# Editing a nanobody against a DUF4168 domain-containing protein

The target was a DUF4168 domain-containing protein from Prevotellaceae, possibly a single domain of it. The site was a mostly helical surface, with a hydrophobic stretch around methionine and alanine side chains bordered by charged residues. All structures and binding effects below were computed, and none was measured.

Target sequence: MKKIFLTMIALLCMTTAFAKNEAAAPEATNVAAYDLNININRLSDALNLTNDQKEAVENIYNMFNTEMSYATQYSSSEREIMVKRAIDTDVKHMSYVLNDEQMSKYMAILNATIKNRGIIK

Starting nanobody: DVQLVESGGGLVQAGGSLRLSCAASGFTPDQGFPYWGRQAPGKGREWVSGIFGDGVLAAYASSVKGRFTISRDNAKNTLYLQMNNLKPEDTALYYCVKVDIEESDDGFVLDIEKYWGQGTQVTVSS

A model of the two together, with the target as the first chain:
């Protein structure tokens, strides 16, 4: 697998391209708000995850958080589209892992987290 | 006290439409968001749709995507679910759910309380 390896390669490529896109970076007002780092142990306790579910959820959420971080490098209109796609993808992948009760709780937590960070006005 | 009152259900023929409402009171709009769930006879609860932020971002269960549209009216503190092209499989008790979440200084604390309405029955005849 090396999702971490692929992520590191993508970040290196983005660093090179990012220097070319510096004019767009001033539009990203609060880049830290898009770092949706989550305490996986607390999430696991809240959802009552099994060990296998916890590992899968952590992997899915890390991909989601990476996609959210990438969105900060784009204009606000493109960023909005990327955020929606990231949310849709995250919700789809979590639905394969979580049962209905767990999924309901996850959706509530995700919604509140995104709102509290001010990502969606 | 938090109160959620669903309305708009009823009997409808397949292919028809209904608009559900969830009137909320007892909390401020910034305390999280209600979402729609449903429970068909003899089945567990199923998440249907949630709305994120200002209503621009919404998510749907795959079984209803393209047919259902969620929206909200913040001035009325009301959540809506427009259901089009209804199928017999959509027959269920539809309810809205609200949770309270508290974020701590370490980035995440979860005190989840769910508030439930009584639900509104949707029955789709073939």
């Amino acid at each position: 697998m090396k999702k971490i390896f692929l992520t590191m390669i993508a970040l290196l490529c983005m660093t090179t391209a990012f220097a070319k896109n510096e004019a767009a970076a001033p539009e990203a007002t609060n880049v830290a708000a898009y770092d949706l780092n989550i305490n996986i142990n607390r999430l696991s306790d809240a959802l009552n995850l099994t060990n296998d579910q916890k590992e899968a959820v952590e992997n899915i959420y890390n991909m989601f958080n990476t996609e959210m971080s990438y969105a900060t490098q784009y204009s606000s209109s493109e960023r909005e589209i990327m955020v929606k796609r990231a949310i849709d993808t995250d919700v789809k992948h979590m639905s394969y892992v979580l049962n209905d009760e767990q999924m309901s709780k996850y959706m509530a937590i995700l919604n509140a987290t995104i709102k509290n960070r001010g990502i969606i006005k | 006290d938090v109160q959620l009152v669903e309305s708009g259900g009823g009997l409808v023929q397949a292919g028809g439409s209904l608009r559900l409402s969830c009137a909320a009171s007892g909390f401020t709009p910034d305390q999280g968001f209600p979402y729609w769930g449903r429970q068909a006879p003899g089945k567990g609860r199923e998440w249907v749709s949630g709305i994120f932020g200002d209503g621009v971002l919404a998510a749907y269960a795959s079984s209803v995507k393209g047919r259902f549209t969620i929206s909200r009216d913040n001035a009325k503190n009301t959540l809506y679910l427009q259901m089009n092209n209804l199928k017999p499989e959509d027959t269920a008790l539809y309810y809205c759910v609200k949770v309270d979440i508290e974020e701590s200084d370490d980035g995440f604390v979860l005190d989840i309380e769910k508030y439930w309405g009584q639900g509104t029955q949707v029955t789709v005849s073939s």

Numbering is sequential along each chain, without an antibody scheme. Each trial was compared with the best design so far, called the parent sequence. All edits were in the binder.

## Trial 1: F33Y, V56G

The interaction between the target and the F33Y/V56G variant was predicted to benefit. In CDR1, Phe33 had lain against target Asn111 and Lys115, whereas Tyr33 covered Met107, Ala108 and Asn111. In CDR2, Val56 had made no steady contact, and Gly56 only grazed target Lys84. Binder Lys114 gained a salt bridge to target Glu101, while binder Asp106 lost one to Arg42. Neither edit could be credited alone, and both entered the parent sequence.

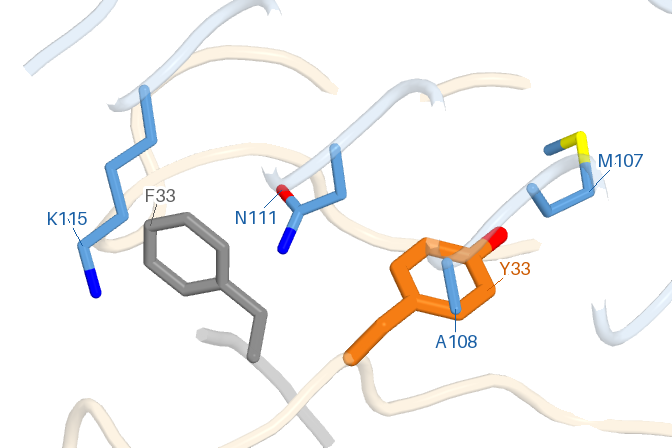
F33Y near target Met107, Ala108, Asn111 and Lys115, with the old side chain gray, the new orange and the target blue. In every panel, a dashed line is a polar contact in that particular model; the discussion ignores those that don't recur across predictions.

## Trial 2: I101E

With I101E installed, the nanobody was predicted to be a far inferior binder. Ile101 in CDR3 had rested on target Ala108 and Ile109, and the variant could not be placed reliably. This nonpolar patch probably offered no compensation for burying a carboxylate. The edit was discarded.

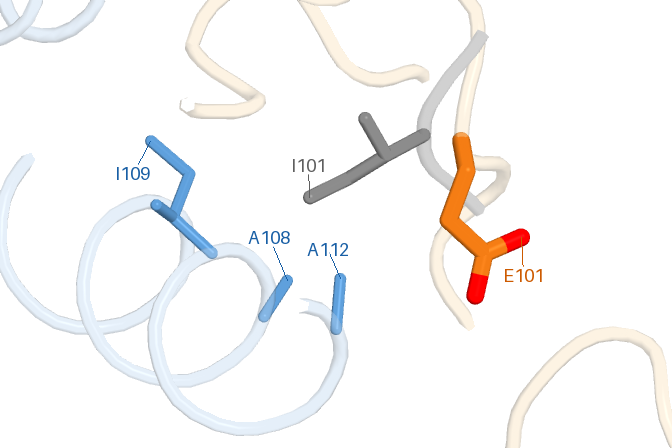
I101E overlaid on the earlier pose, near target Ala108, Ile109 and Ala112.

## Trial 3: Y33F, F52Y, L57K, D105E

Combining Y33F, F52Y, L57K and D105E loosened the predicted hold on the target, and the pose became uncertain. In CDR2, Phe52 had contacted target Ile87, Met107, Leu110 and Asn111, and Leu57 had contacted Lys84 and Ile87. A hydroxyl or positive charge may have suited these surroundings poorly, but their effects could not be separated from the other edits, including that at Asp105 in CDR3, which had no steady contact. None was kept.

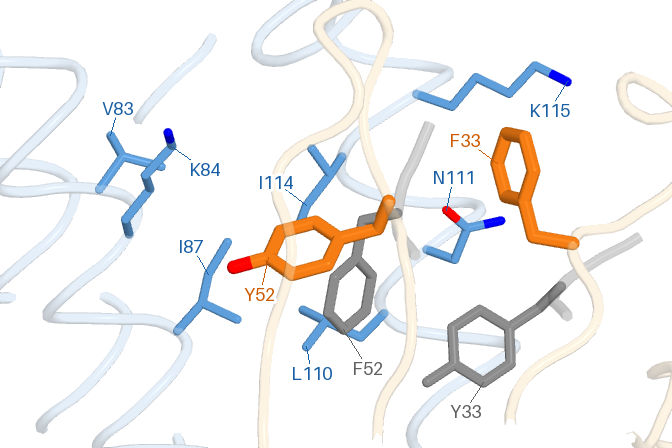
F52Y and Y33F overlaid on the earlier pose, near target Ile87, Leu110, Asn111 and Ile114.

## Trial 4: Q31D, I101V, E103L, F108D

The predicted interaction with the Q31D/I101V/E103L/F108D variant benefited greatly. Asp31 in CDR1 formed a salt bridge to target Lys115, where glutamine had made no steady contact. In CDR3, Val101 kept the isoleucine's contacts and added target Ala112. Leu103 settled on Ala112 and Thr113, whereas glutamate had only brushed Ala112 and Asn116. Asp108 lay against target Arg42, as phenylalanine had, and added a salt bridge. Better matching of charge and nonpolar surface plausibly explained the gain, though no edit was isolated. All four joined the parent sequence.

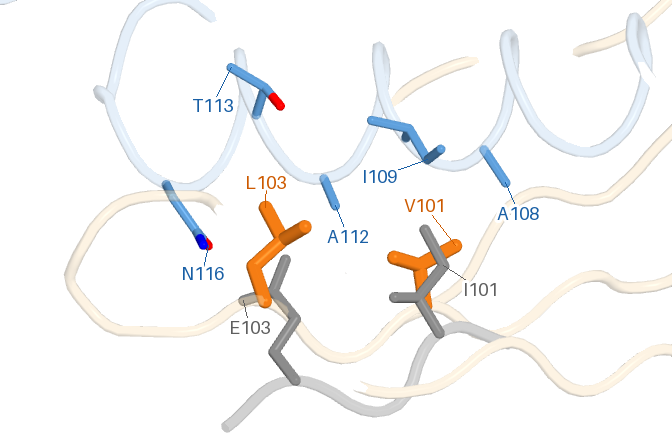
I101V and E103L near target Ala108, Ile109, Ala112, Thr113 and Asn116.

## Trial 5: D30Q, F52Y

With D30Q and F52Y, the nanobody was expected to be an inferior binder. Gln30 in CDR1 preserved the aspartate's backbone hydrogen bond to target Lys115. Tyr52 kept Asn111 but lost Ile87, Met107, Leu110 and Ile114, suggesting that its hydroxyl fitted this hydrophobic pocket poorly. The pair was dropped.

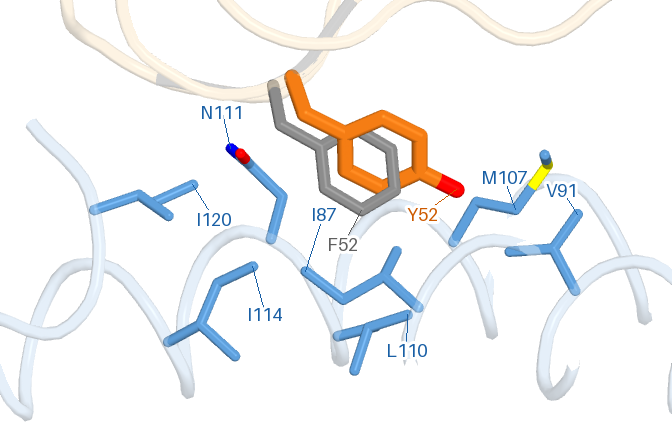
F52Y near target Ile87, Met107, Leu110, Asn111 and Ile114.

## Trial 6: L57A

L57A loosened the binder's computed hold. Leucine had packed against target Lys84 and Ile87, while alanine made only glancing contacts with Ile87, Asp88, Val91 and Met107. Binder framework residue Trp47 also shifted from target Met107 to Asp100. A methyl group was probably too small for this space, so Leu57 stayed.

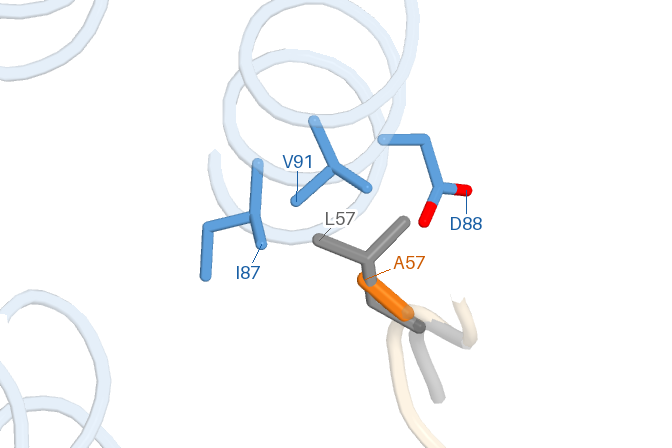
L57A near target Ile87, Asp88 and Val91, with the old binder overlaid on the new pose.

## Trial 7: Y33W, L57V

The interaction with the Y33W/L57V variant was predicted to suffer severely. Val57 retained target Lys84 and Ile87, but Trp33 lost the tyrosine's contacts with Met107, Ala108 and Asn111. The indole may have been too bulky to sit there, although the valine could also have contributed. Neither was retained.

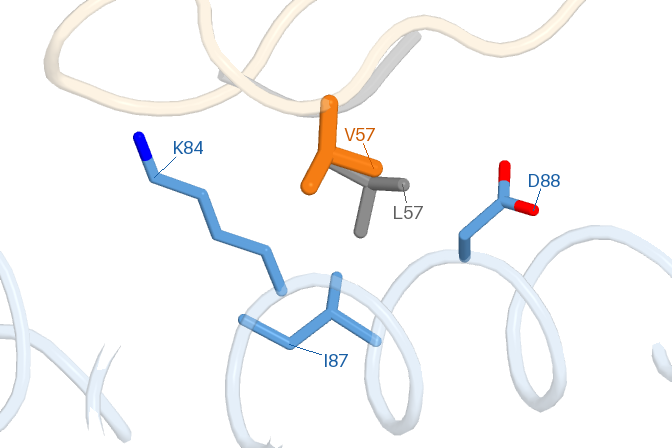
L57V near target Lys84, Ile87 and Asp88, with the old binder overlaid on the new pose.

## Trial 8: G53M, D108W, V109F, I112W

Installing G53M, D108W, V109F and I112W gave a far inferior binder in the prediction. Met53 in CDR2 kept a backbone hydrogen bond to target Asn111 and added Ile114 and Ile120. In CDR3, Trp108 traded the Arg42 salt bridge for target Ile38 and Asn39, Phe109 kept Ala46 and Ile109, and Trp112 added Ile109 to Lys105. The lost charge pair or crowding may have outweighed the added packing. The parent sequence stood.

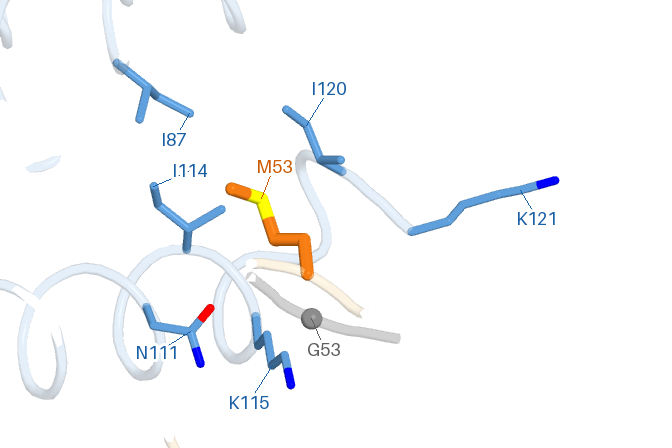
G53M near target Asn111, Ile114 and Ile120.

## Trial 9: G56E

G56E left the predicted hold about the same. Glycine had no steady contact in the parent sequence, while glutamate reached target Ile120 and hydrogen-bonded to the Lys121 backbone. Contacts at this possibly mobile chain end apparently added little, and the edit was not adopted.

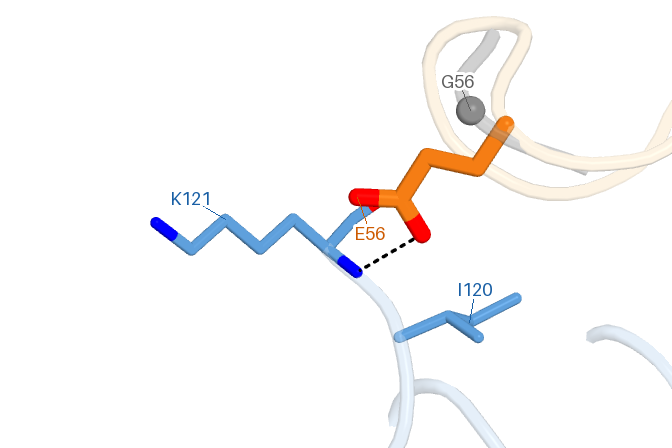
G56E near target Ile120 and Lys121.

## Trial 10: Y33F

The interaction with the Y33F variant was predicted to benefit. Phenylalanine touched the same target residues as tyrosine, namely Met107, Ala108 and Asn111, and binder Trp47 gained target Asp100 and Met103. Removing the hydroxyl may have suited this largely nonpolar surface. The edit entered the parent sequence, restoring the starting residue in a changed background.

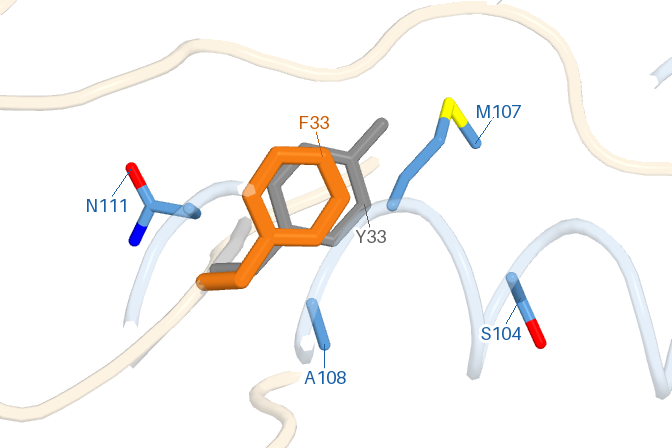
Y33F near target Ser104, Met107, Ala108 and Asn111.

## Trial 11: F52R, L103I

With F52R and L103I installed, the nanobody was expected to be a far inferior binder, and no dependable pose emerged. Arginine put a charge where Phe52 had met target Ile87, Met107 and Leu110. This seemed the likelier cause, though isoleucine's branching could have disturbed packing on target Ala112 and Thr113. Both edits were discarded.

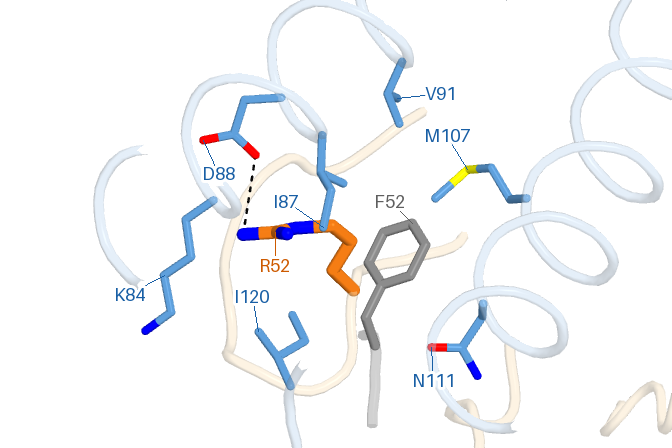
F52R near target Ile87, Val91, Met107 and Asn111.

## Trial 12: F52L, L103V, D108G, V109G

Together, F52L, L103V, D108G and V109G made the predicted hold much looser, and the pose was unresolved. Each edit shrank a contacting side chain, and the glycines removed those facing target Arg42, Ala46 and Ile109. Lost packing and a more flexible CDR3 were plausible causes. The parent sequence was unchanged.

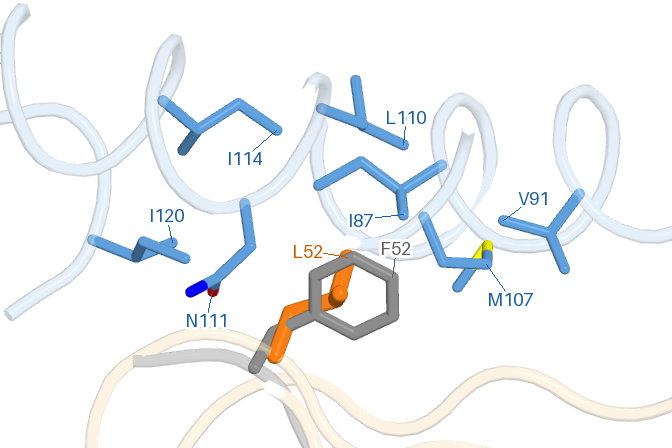
F52L near target Ile87, Met107, Leu110 and Asn111.

## Trial 13: F52L, V109P

The modelled interaction with the F52L/V109P variant suffered. Leu52 kept target Met107 and Asn111 but no longer reached Ile87 or Leu110, suggesting an underfilled pocket. Pro109 added target Ile38 and Arg42 to the valine's contacts. Elsewhere, binder Lys65 lost its salt bridge to target Asp88, and binder Arg72 approached the like-charged target Lys115. The edits were dropped.

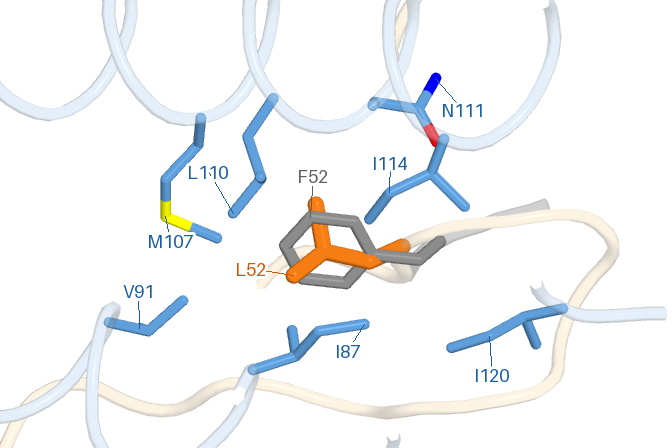
F52L near target Ile87, Met107, Leu110 and Asn111.

## Trial 14: G53S, L103F

With G53S and L103F, the nanobody was predicted to be an inferior binder. Ser53 added a further hydrogen bond to target Asn111 and touched Lys115. Phe103 kept target Ala112 but lost Thr113, and binder Val101 lost Ala112. The ring may have disrupted CDR3 packing, though the serine could not be excluded. Neither was kept.

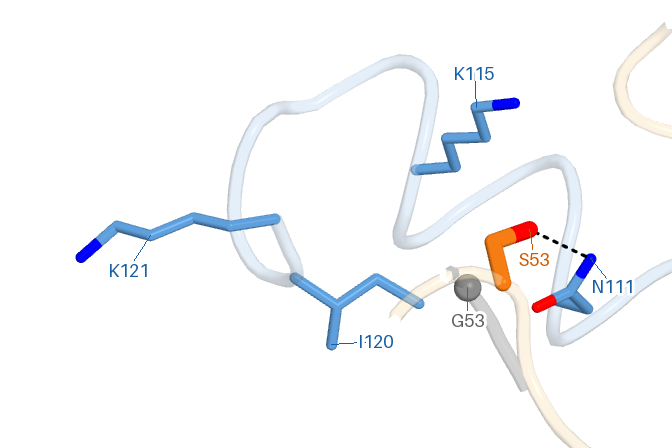
G53S near target Asn111, Lys115, Ile120 and Lys121.

## Trial 15: F33Y, F52L, V109P, E113S

F33Y, F52L, V109P and E113S made the computed hold much looser. Tyr33 kept the ring's contacts, Pro109 added target Arg42, and CDR3 position 113 had no steady contact before or after. Leu52 again lost target Ile87 and Leu110, which probably contributed alongside the restored hydroxyl at 33. A new salt bridge from binder Asp54 to target Lys115 apparently did not compensate, and the parent sequence stood.

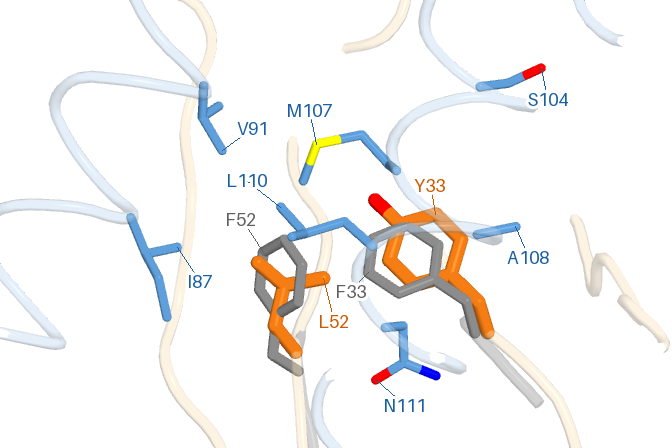
F52L and F33Y near target Ile87, Met107, Ala108, Leu110 and Asn111.

## The best design

The design from trial 10 was the best overall, carrying Q31D, V56G, I101V, E103L and F108D. Its interface was modelled confidently, and its predicted binding was far better than the starting nanobody's.

Final sequence: DVQLVESGGGLVQAGGSLRLSCAASGFTPDDGFPYWGRQAPGKGREWVSGIFGDGGLAAYASSVKGRFTISRDNAKNTLYLQMNNLKPEDTALYYCVKVDVELSDDGDVLDIEKYWGQGTQVTVSS

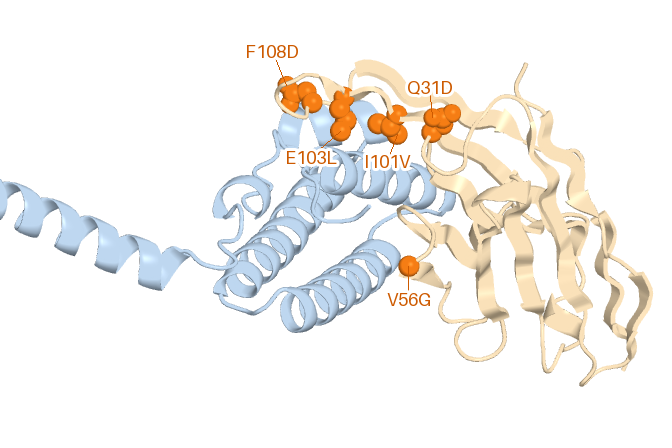
The final complex, with the target pale blue, the binder pale orange and side chains that differ from the start as orange spheres.

## What the target wants from a binder

The predictions favored close nonpolar packing along the target helix bearing Met107 to Thr113. Binder Phe33 covered Met107, Ala108 and Asn111, while Phe52 also reached Ile87 and Leu110. Every variant replacing Phe52 fared worse, although each carried other edits. Leucine was preferred to alanine at binder position 57, and moderate aliphatic side chains at 101, 103, 109 and 112 carried most of the CDR3 contact.

At the edges, the favored design paired binder Lys65 with target Asp88 and binder Lys114 with target Glu101. Aspartates at binder positions 31 and 108 suited the nearby target Lys115 and Arg42, though their salt bridges did not persist in the final model. The predictions argued against charge at binder position 101 or 52, hydroxyls on the rings at 33 and 52, and added bulk chosen merely to make more contacts.